# Substitutions in a minibinder against mitochondrial inner membrane protease subunit 2

The starting design is an 89-residue helical minibinder that lays its N-terminal loop and helices 1, 2 and 4 against mitochondrial inner membrane protease subunit 2 from Pucciniales.

Target: MKDISNSMKNERTYSLVQINGLSMQPTLNPNTSKLKKDIIIINNHQKTFKKGDLVLLYHPSDPKILLSKRIIGLEGDIIKPIQPHKDSFVRIPLGYCWIEGDDPFHSQDSNTFGPIPIGLISSKLEIIIYPFN

Starting design: MYHEIEQTETERELVSLIVEFAKENGIDPLEFFKILAKMIFDGEKGESPEEVLEEFDKFLEKYKSKDPKLKERLKKLFYKFVKEVLGLE

Predicted starting complex, target first:
Amino acid sequence: MKDISNSMKNERTYSLVQINGLSMQPTLNPNTSKLKKDIIIINNHQKTFKKGDLVLLYHPSDPKILLSKRIIGLEGDIIKPIQPHKDSFVRIPLGYCWIEGDDPFHSQDSNTFGPIPIGLISSKLEIIIYPFN
Amino acid sequence: MYHEIEQTETERELVSLIVEFAKENGIDPLEFFKILAKMIFDGEKGESPEEVLEEFDKFLEKYKSKDPKLKERLKKLFYKFVKEVLGLE
């Protein structure tokens, strides 16, 4: 858990960031041959979320890692994971969500580590700006 | 340290000033960001970067600023952003 005073010192509601990962293809970074990555307006003060939202979140096992994923499920939802060794359904606990990358070949997400506390979400992706070409 | 995101100082300052500009005009900053995204998207459809910059100048003229240097600084940052970050020349 990060100290709130440290993690929130910037206090900007909106930031413009580049996304470097491939786990959200084709939604983000669809052209892997380009050197430049998609540029995104993010909302750092979003406190409520809906299914389908694109979010940045801290990795549940390593707070130094920041991931981009899509919210697939929220508390009370029942999800059937896409896992090779599991056929059971998961009910999402209170205060948790289920996140997945849009590219199953490049995504480590809730199918790997289960539901995550919604408090790990740092930002909502608001506007995706695709690079020219 | 593993990072899926990056941001430049130009991007950081540009966003900050767009937020300030929007608030001065009583407008939700997200609406201004949508306008900027459309300008860039239209430019990416094979239009010229000069047209993106011209549209930004028109955007600046449409709205007021309490600090006359705010628009000047926004113009410089946006021009730098278009040329250096988006790779448009």
């Amino acid at each position: 858990m990060k100290d709130i005073s440290n993690s929130m010192k910037n206090e900007r509601t909106y930031s413009l960031v580049q996304i470097n990962g491939l786990s959200m293809q084709p939604t983000l970074n669809p052209n892997t041959s380009k050197l430049k990555k998609d540029i995104i307006i993010i909302n750092n003060h979003q406190k409520t979320f809906k299914k389908g939202d694109l979010v940045l979140l801290y990795h549940p096992s390593d707070p130094k890692i920041l991931l981009s994923k899509r919210i697939i499920g929220l508390e009370g939802d029942i999800i059937k994971p896409i896992q090779p060794h599991k056929d059971s359904f998961v009910r999402i606990p209170l205060g948790y969500c289920w996140i997945e990358g849009d590219d199953p070949f490049h995504s480590q997400d809730s199918n790997t580590f289960g539901p995550i506390p919604i408090g790990l979400i740092s930002s909502k992706l608001e506007i995706i700006i695709y690079p020219f070409n | 340290m593993y990072h899926e995101i990056e941001q430049t100082e130009t991007e950081r300052e540009l966003v900050s000033l767009i937020v300030e500009f929007a608030k001065e005009n009583g407008i939700d900053p997200l609406e201004f960001f949508k306008i900027l995204a459309k300008m860039i998207f239209d430019g990416e459809k094979g239009e010229s970067p000069e047209e993106v910059l011209e549209e930004f100048d028109k955007f600046l003229e449409k709205y007021k600023s309490k600090d006359p240097k705010l628009k000047e600084r926004l113009k410089k940052l946006f021009y730098k952003f278009v040329k250096e970050v988006l790779g448009l020349e």

The binder's loop pairs backbone to backbone with target Gln18 and Asn20. Its helices cover largely nonpolar strand residues, including target Tyr14, Leu16, Ile39, Ile41 and Ile127, and reach the C-terminal loop at target Phe132.

All structures and binding outcomes here are computed, not measured. Each variant is compared with the template, the best design up to that point.

## Histidine in place of Phe33, serine in place of Glu47

Binder Phe33, in helix 2, packs against target Tyr14 and Ile41, while Glu47, in a loop, grazes target Phe132. For binding to the target, histidine and serine here are predicted to be very harmful. No reliable pose emerges. Lost nonpolar packing at position 33 may be responsible, although the substitutions are not separated.

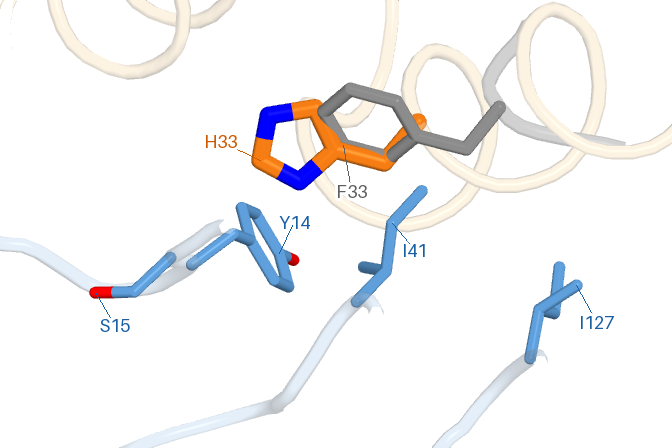
Histidine in place of Phe33 near target Tyr14, Ile41 and Ile127, with the old side chain gray, the new one orange and target residues blue. Dashes in these pictures mark polar contacts in a single prediction; the text counts only contacts that most of the models share.

## Glutamine in place of Phe33

Glutamine alone replaces the binder ring that contacts target Tyr14 and Ile41. This variant behaves in the prediction as a severely compromised binder. It has no dependable placement, suggesting that a flexible, polar amide cannot cover this hydrophobic patch.

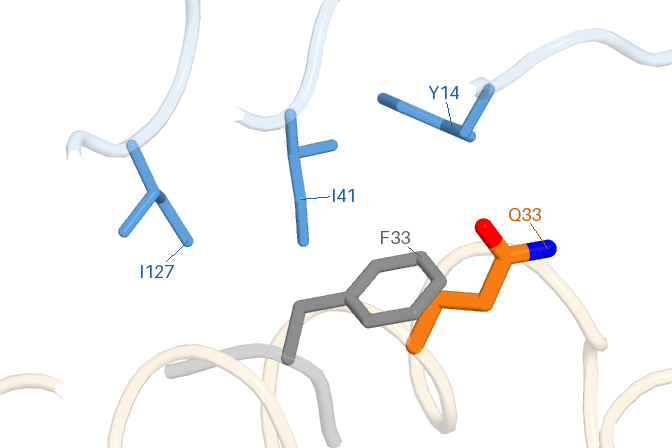
Glutamine in place of Phe33, with target Tyr14, Ile41 and Ile127.

## Glycine in place of Glu4

Binder Glu4, in the N-terminal loop, hydrogen-bonds to target Asn20 and Ser68 and touches Gly21 and Leu67. In the glycine variant, predicted recognition of the target is about equal to that of the template, which is retained. Gly4 only brushes target Gln18 and Asn20, and contacts around target Ile129 and Phe132 rearrange. The original bonds appear dispensable.

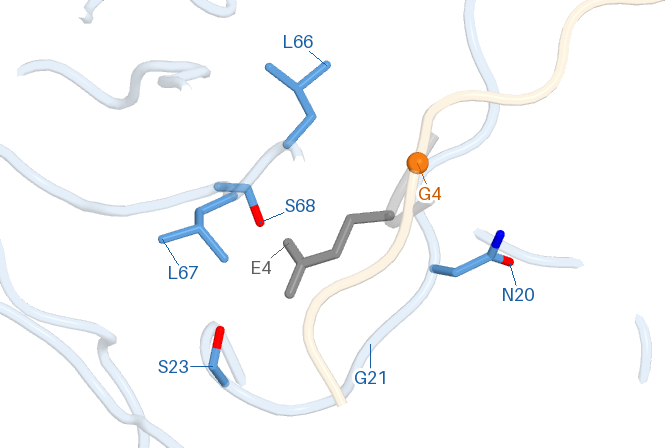
Glycine in place of Glu4, with target Asn20, Gly21, Leu67 and Ser68.

## Leucine in place of Ile5

The leucine variant alters a binder loop residue that rests on target Val17, Leu56 and Leu66. It is the stronger predicted binder and becomes the template. Leu5 keeps those contacts and adds target Ile19, while binder Met1 gains target Ser23 and His106. Branching farther from the backbone probably suits this hydrophobic cluster.

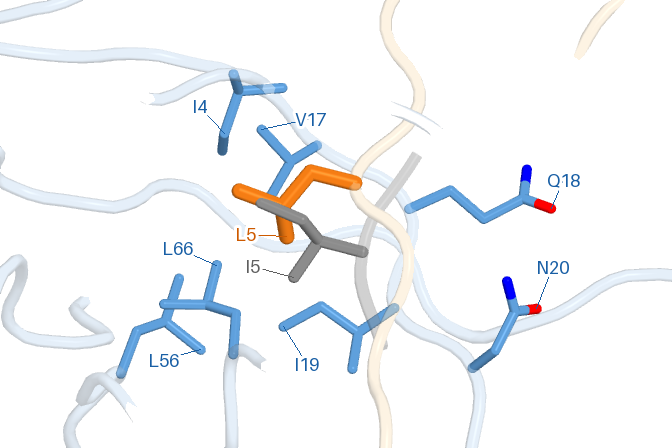
Leucine in place of Ile5, with target Val17, Ile19, Leu56 and Leu66.

## Methionine in place of Tyr2, alanine in place of Pro29

Binder Tyr2 lies against target Ile65, and Pro29, in helix 2, against target Tyr14. Methionine and alanine together are predicted to harm binding. Ala29 still meets Tyr14, but Met2 scarcely reaches Ile65 and binder Met1 loses its contacts. A looser N-terminus is one possible cause, and losing proline's rigidity is another.

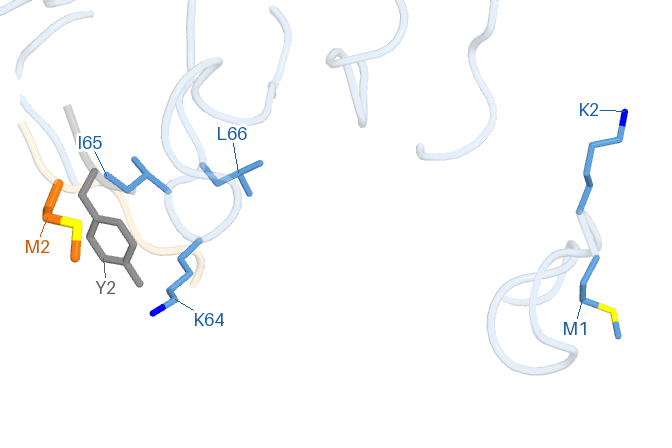
Methionine in place of Tyr2, with target Lys64, Ile65 and Leu66.

## Valine in place of Leu5 and Leu30

Binder Leu5 sits in the cluster around target Val17, and Leu30, in helix 2, touches target Tyr14, Glu126 and Ile127. The double valine variant is modelled as a compromised binder. The pose shifts, with Val5 losing target Ile19 and Val30 losing Ile127. Valine may be too short at either site or both.

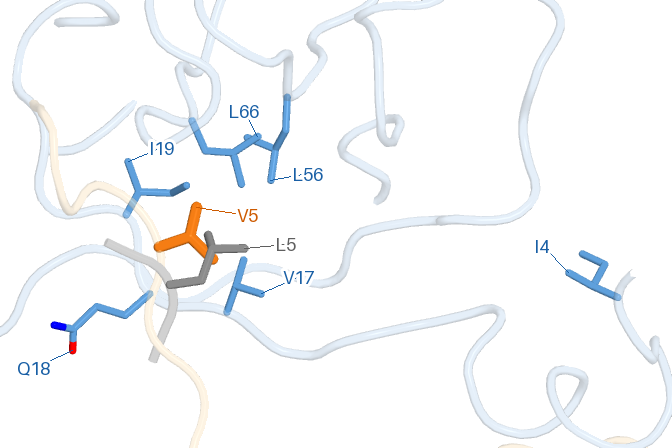
Valine in place of Leu5, with target Val17, Ile19, Leu56 and Leu66.

## Glutamate in place of Phe33

Binder Phe33 covers target Tyr14 and Ile41. With glutamate there, predicted recognition is far poorer than in the template. No credible complex forms in the model. As with glutamine, nonpolar packing is presumably lost, and burying a charge would add to the cost.

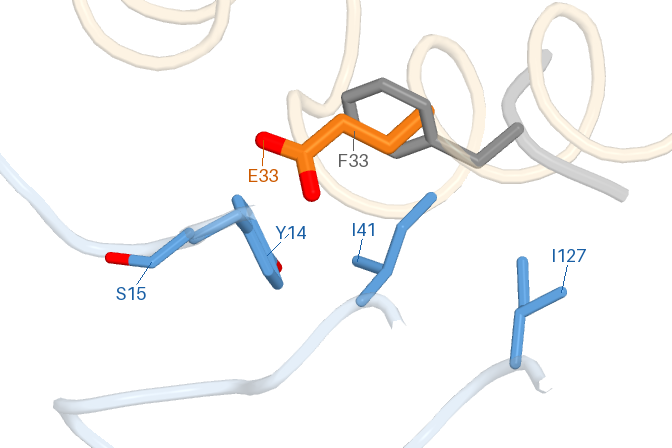
Glutamate in place of Phe33, with target Tyr14, Ile41 and Ile127.

## Tryptophan in place of Met1 and Val15

This variant puts tryptophan at binder Met1, which touches target Ser23 and His106, and at Val15, which contacts target Tyr14 and Leu16 from helix 1. It is by far the weaker predicted binder. Its placement is uncertain. A bulky indole could crowd the strand beside position 15, but either substitution may be responsible.

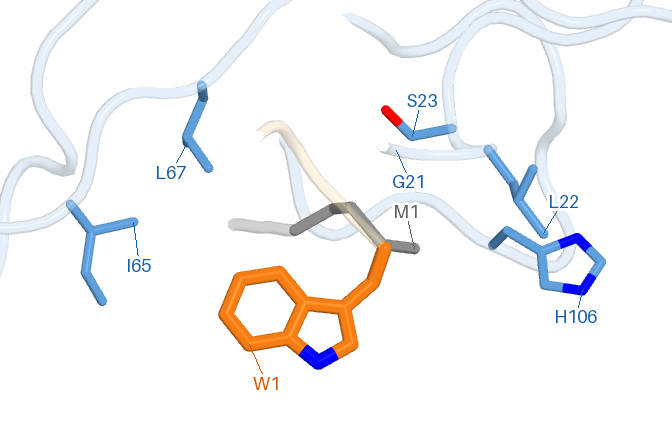
Tryptophan in place of Met1, with target Ser23, Ile65 and His106.

## Tyrosine in place of Leu30

Binder Leu30 nestles against target Tyr14, Glu126 and Ile127. For binding, tyrosine here is predicted to be very harmful. No trustworthy pose results, perhaps because the longer, rigid ring and its hydroxyl do not fit the space leucine occupies.

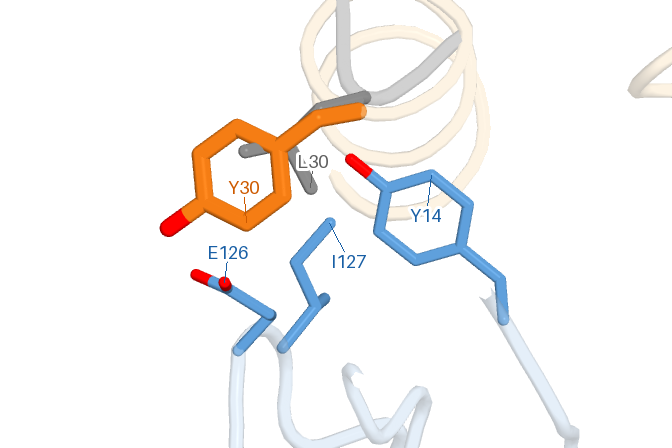
Tyrosine in place of Leu30, laid onto the template's pose, with target Tyr14, Glu126 and Ile127.

## Alanine in place of Glu11, leucine in place of Val85

Binder Glu11, in helix 1, contacts target Leu16, and Val85, in helix 4, contacts target Ile39. The variant with alanine and leucine behaves as a compromised binder in the model. Ala11 keeps Leu16, whereas Leu85 meets target Tyr130 instead of Ile39. Binder Phe81 also loses Ile39, and Glu84 its hydrogen bond to target Lys36. Helix 4 may be less well seated, though neither substitution is isolated.

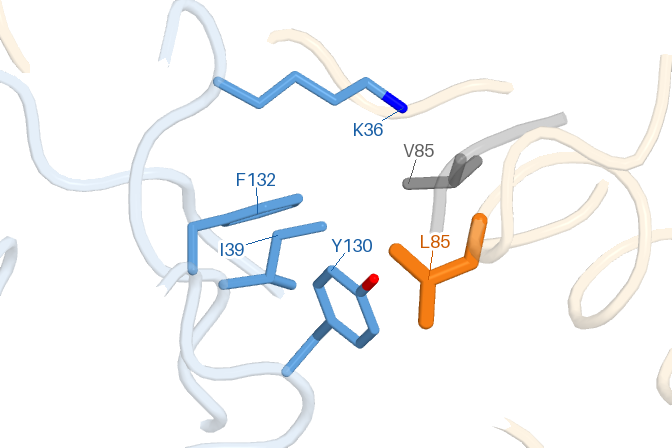
Leucine in place of Val85, with target Lys36, Ile39, Tyr130 and Phe132.

## Histidine in place of Glu6, valine in place of Gln7

Binder Glu6 pairs with the backbone of target Gln18, and Gln7 lightly touches target Met8, Ser15 and Leu16. With histidine and valine in these loop positions, predicted recognition is poorer. His6 preserves the pairing and Val7 gains target Val17, so local contacts do not explain the decline. Elsewhere, binder Met1 loses its contacts and Leu86 stops packing against target Phe132.

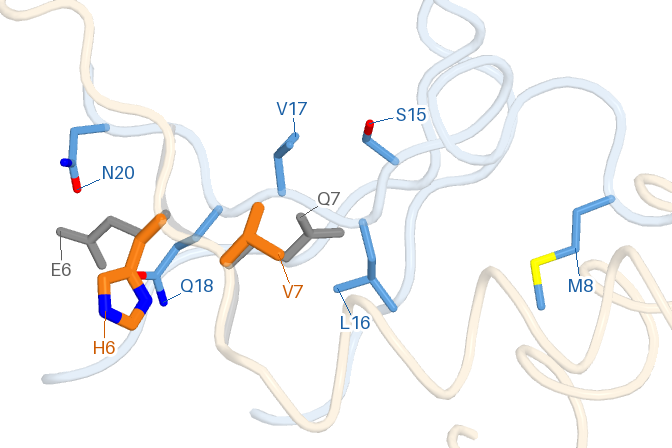
Histidine in place of Glu6 and valine in place of Gln7, with target Leu16, Val17 and Gln18.

## Glycine in place of Ser16, glutamine in place of Phe33

Glycine replaces binder Ser16, which skims target Arg12 from helix 1, and glutamine replaces Phe33 over target Tyr14 and Ile41. This variant is much the weaker predicted binder. It has no reliable pose. Glutamine alone gave the same result, so glycine need not be involved.

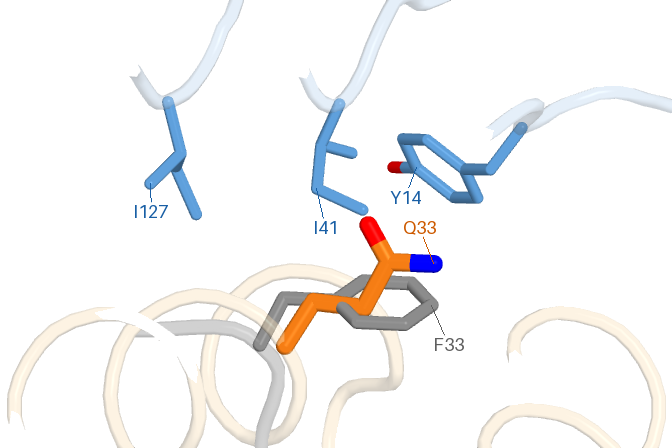
Glutamine in place of Phe33, laid onto the template's pose, with target Tyr14, Ile41 and Ile127.

## Glutamine in place of Glu44

Binder Glu44, in helix 2, leans on target Phe132. Glutamine here is predicted to benefit binding, and the variant becomes the template. Gln44 keeps that contact and hydrogen-bonds to the backbone of target Tyr130 and Pro131. Binder Leu88 regains Phe132, although His3 loses bonds to target Asn20 and Leu66. The likely advantage is that an amide, unlike a carboxylate, can donate hydrogen bonds to backbone carbonyls.

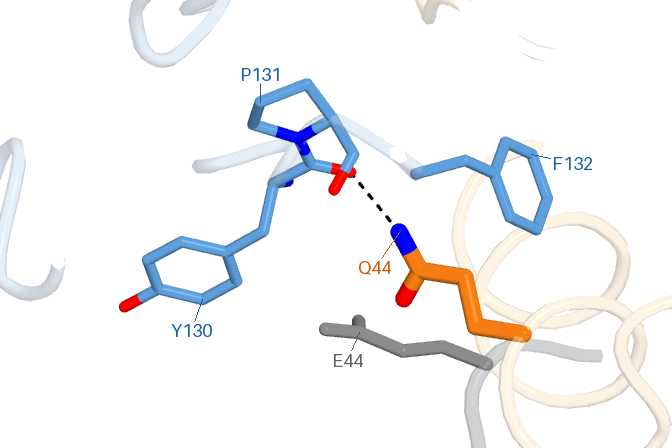
Glutamine in place of Glu44, with target Tyr130, Pro131 and Phe132.

## Glycine in place of Glu4 on the Gln44 template

In this template, binder Glu4 makes only glancing contact with target Gln18, Ile19 and Asn20. The glycine variant is modelled as a roughly equivalent binder and is not carried forward. Gly4 just brushes Gln18, again suggesting that the side chain contributes little.

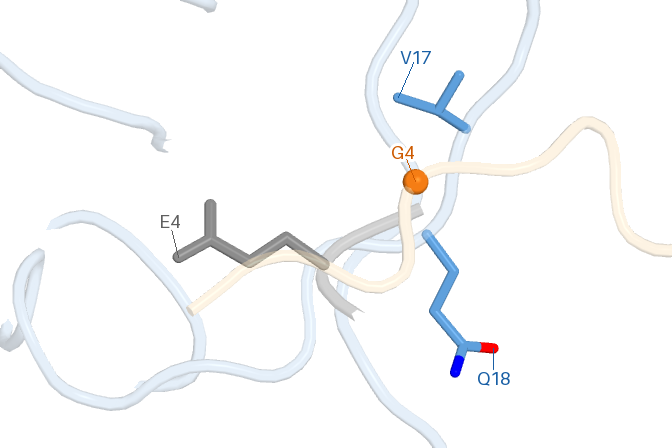
Glycine in place of Glu4, with the template laid onto the new pose, beside target Val17 and Gln18.

## Lysine in place of Leu86

Binder Leu86, in helix 4, packs against target Ile129, Pro131 and Phe132 and pairs with the Phe132 backbone. In the lysine variant, predicted recognition is poorer than in the template. Lys86 holds no lasting contact, the pose shifts, and binder Gln44 loses its hydrogen bonds to the target. A charged side chain probably cannot anchor on this nonpolar surface.

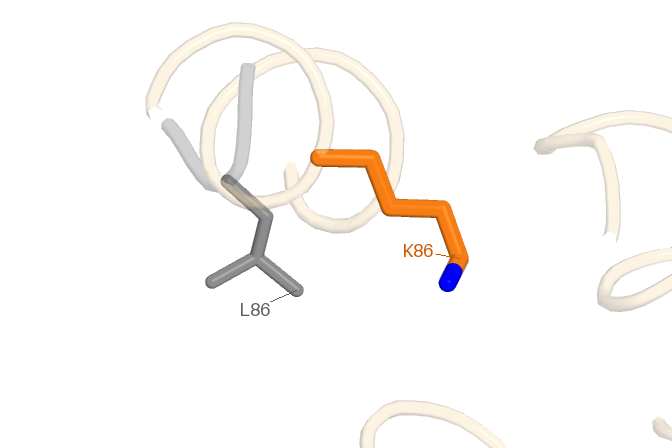
Lysine in place of Leu86, with the template laid onto the new pose and no target residue close enough to draw.

## Methionine in place of Glu11, arginine in place of Phe41

Methionine replaces binder Glu11, which contacts target Leu16, and arginine replaces Phe41, a helix 2 residue with no steady target contact. This variant is the stronger predicted binder and becomes the template. Met11 spans target Leu16, Val17, Gln18 and Ile39, while Arg41 also lacks steady contact. Broader packing by methionine is a plausible cause, but a contribution from arginine cannot be excluded.

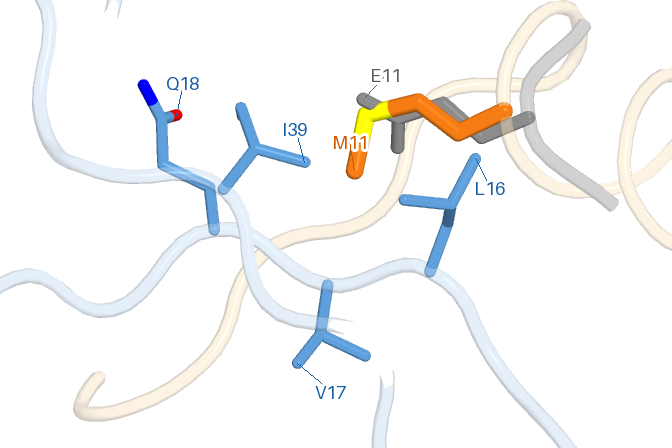
Methionine in place of Glu11, with target Leu16, Val17, Gln18 and Ile39.

## The final design and what the target favors

The best design carries Leu5, Met11, Arg41 and Gln44. Its interface is modelled with confidence, and its predicted binding is far better than that of the starting design.

Final design: MYHELEQTETMRELVSLIVEFAKENGIDPLEFFKILAKMIRDGQKGESPEEVLEEFDKFLEKYKSKDPKLKERLKKLFYKFVKEVLGLE

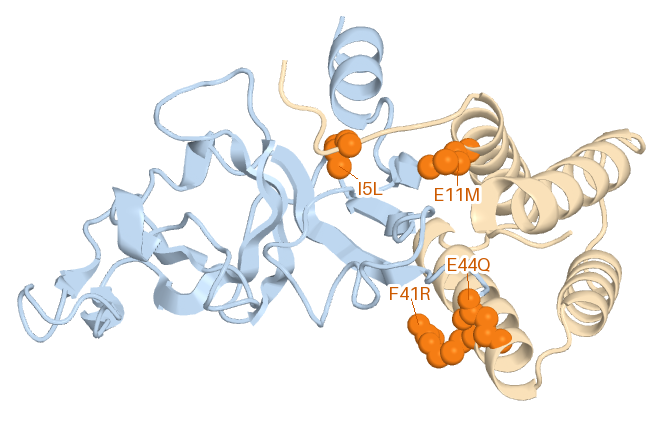
The whole final complex, with the target pale blue, the binder pale orange and side chains that differ from the start as orange spheres.

The predictions favor a hydrophobic core with phenylalanine at binder position 33, over target Tyr14 and Ile41, and leucine at 30, beside target Ile127. Leucine also suits position 5, in the cluster around target Val17. At the target's C-terminal loop, they favor leucine at binder position 86 and a neutral amide at 44 that bonds to the backbone. Methionine at 11 has support only in combination with Arg41. The binder's N-terminal loop pairs with the target backbone at Gln18 and Asn20, but the Glu4 side chain appears optional.

The predictions disfavor polar or charged residues at binder position 33, tyrosine at 30 and lysine at 86. Paired substitutions give less direct grounds for avoiding valine at 5 and 30, tryptophan at 1 and 15, and changes that pull helix 4 away from target Ile39.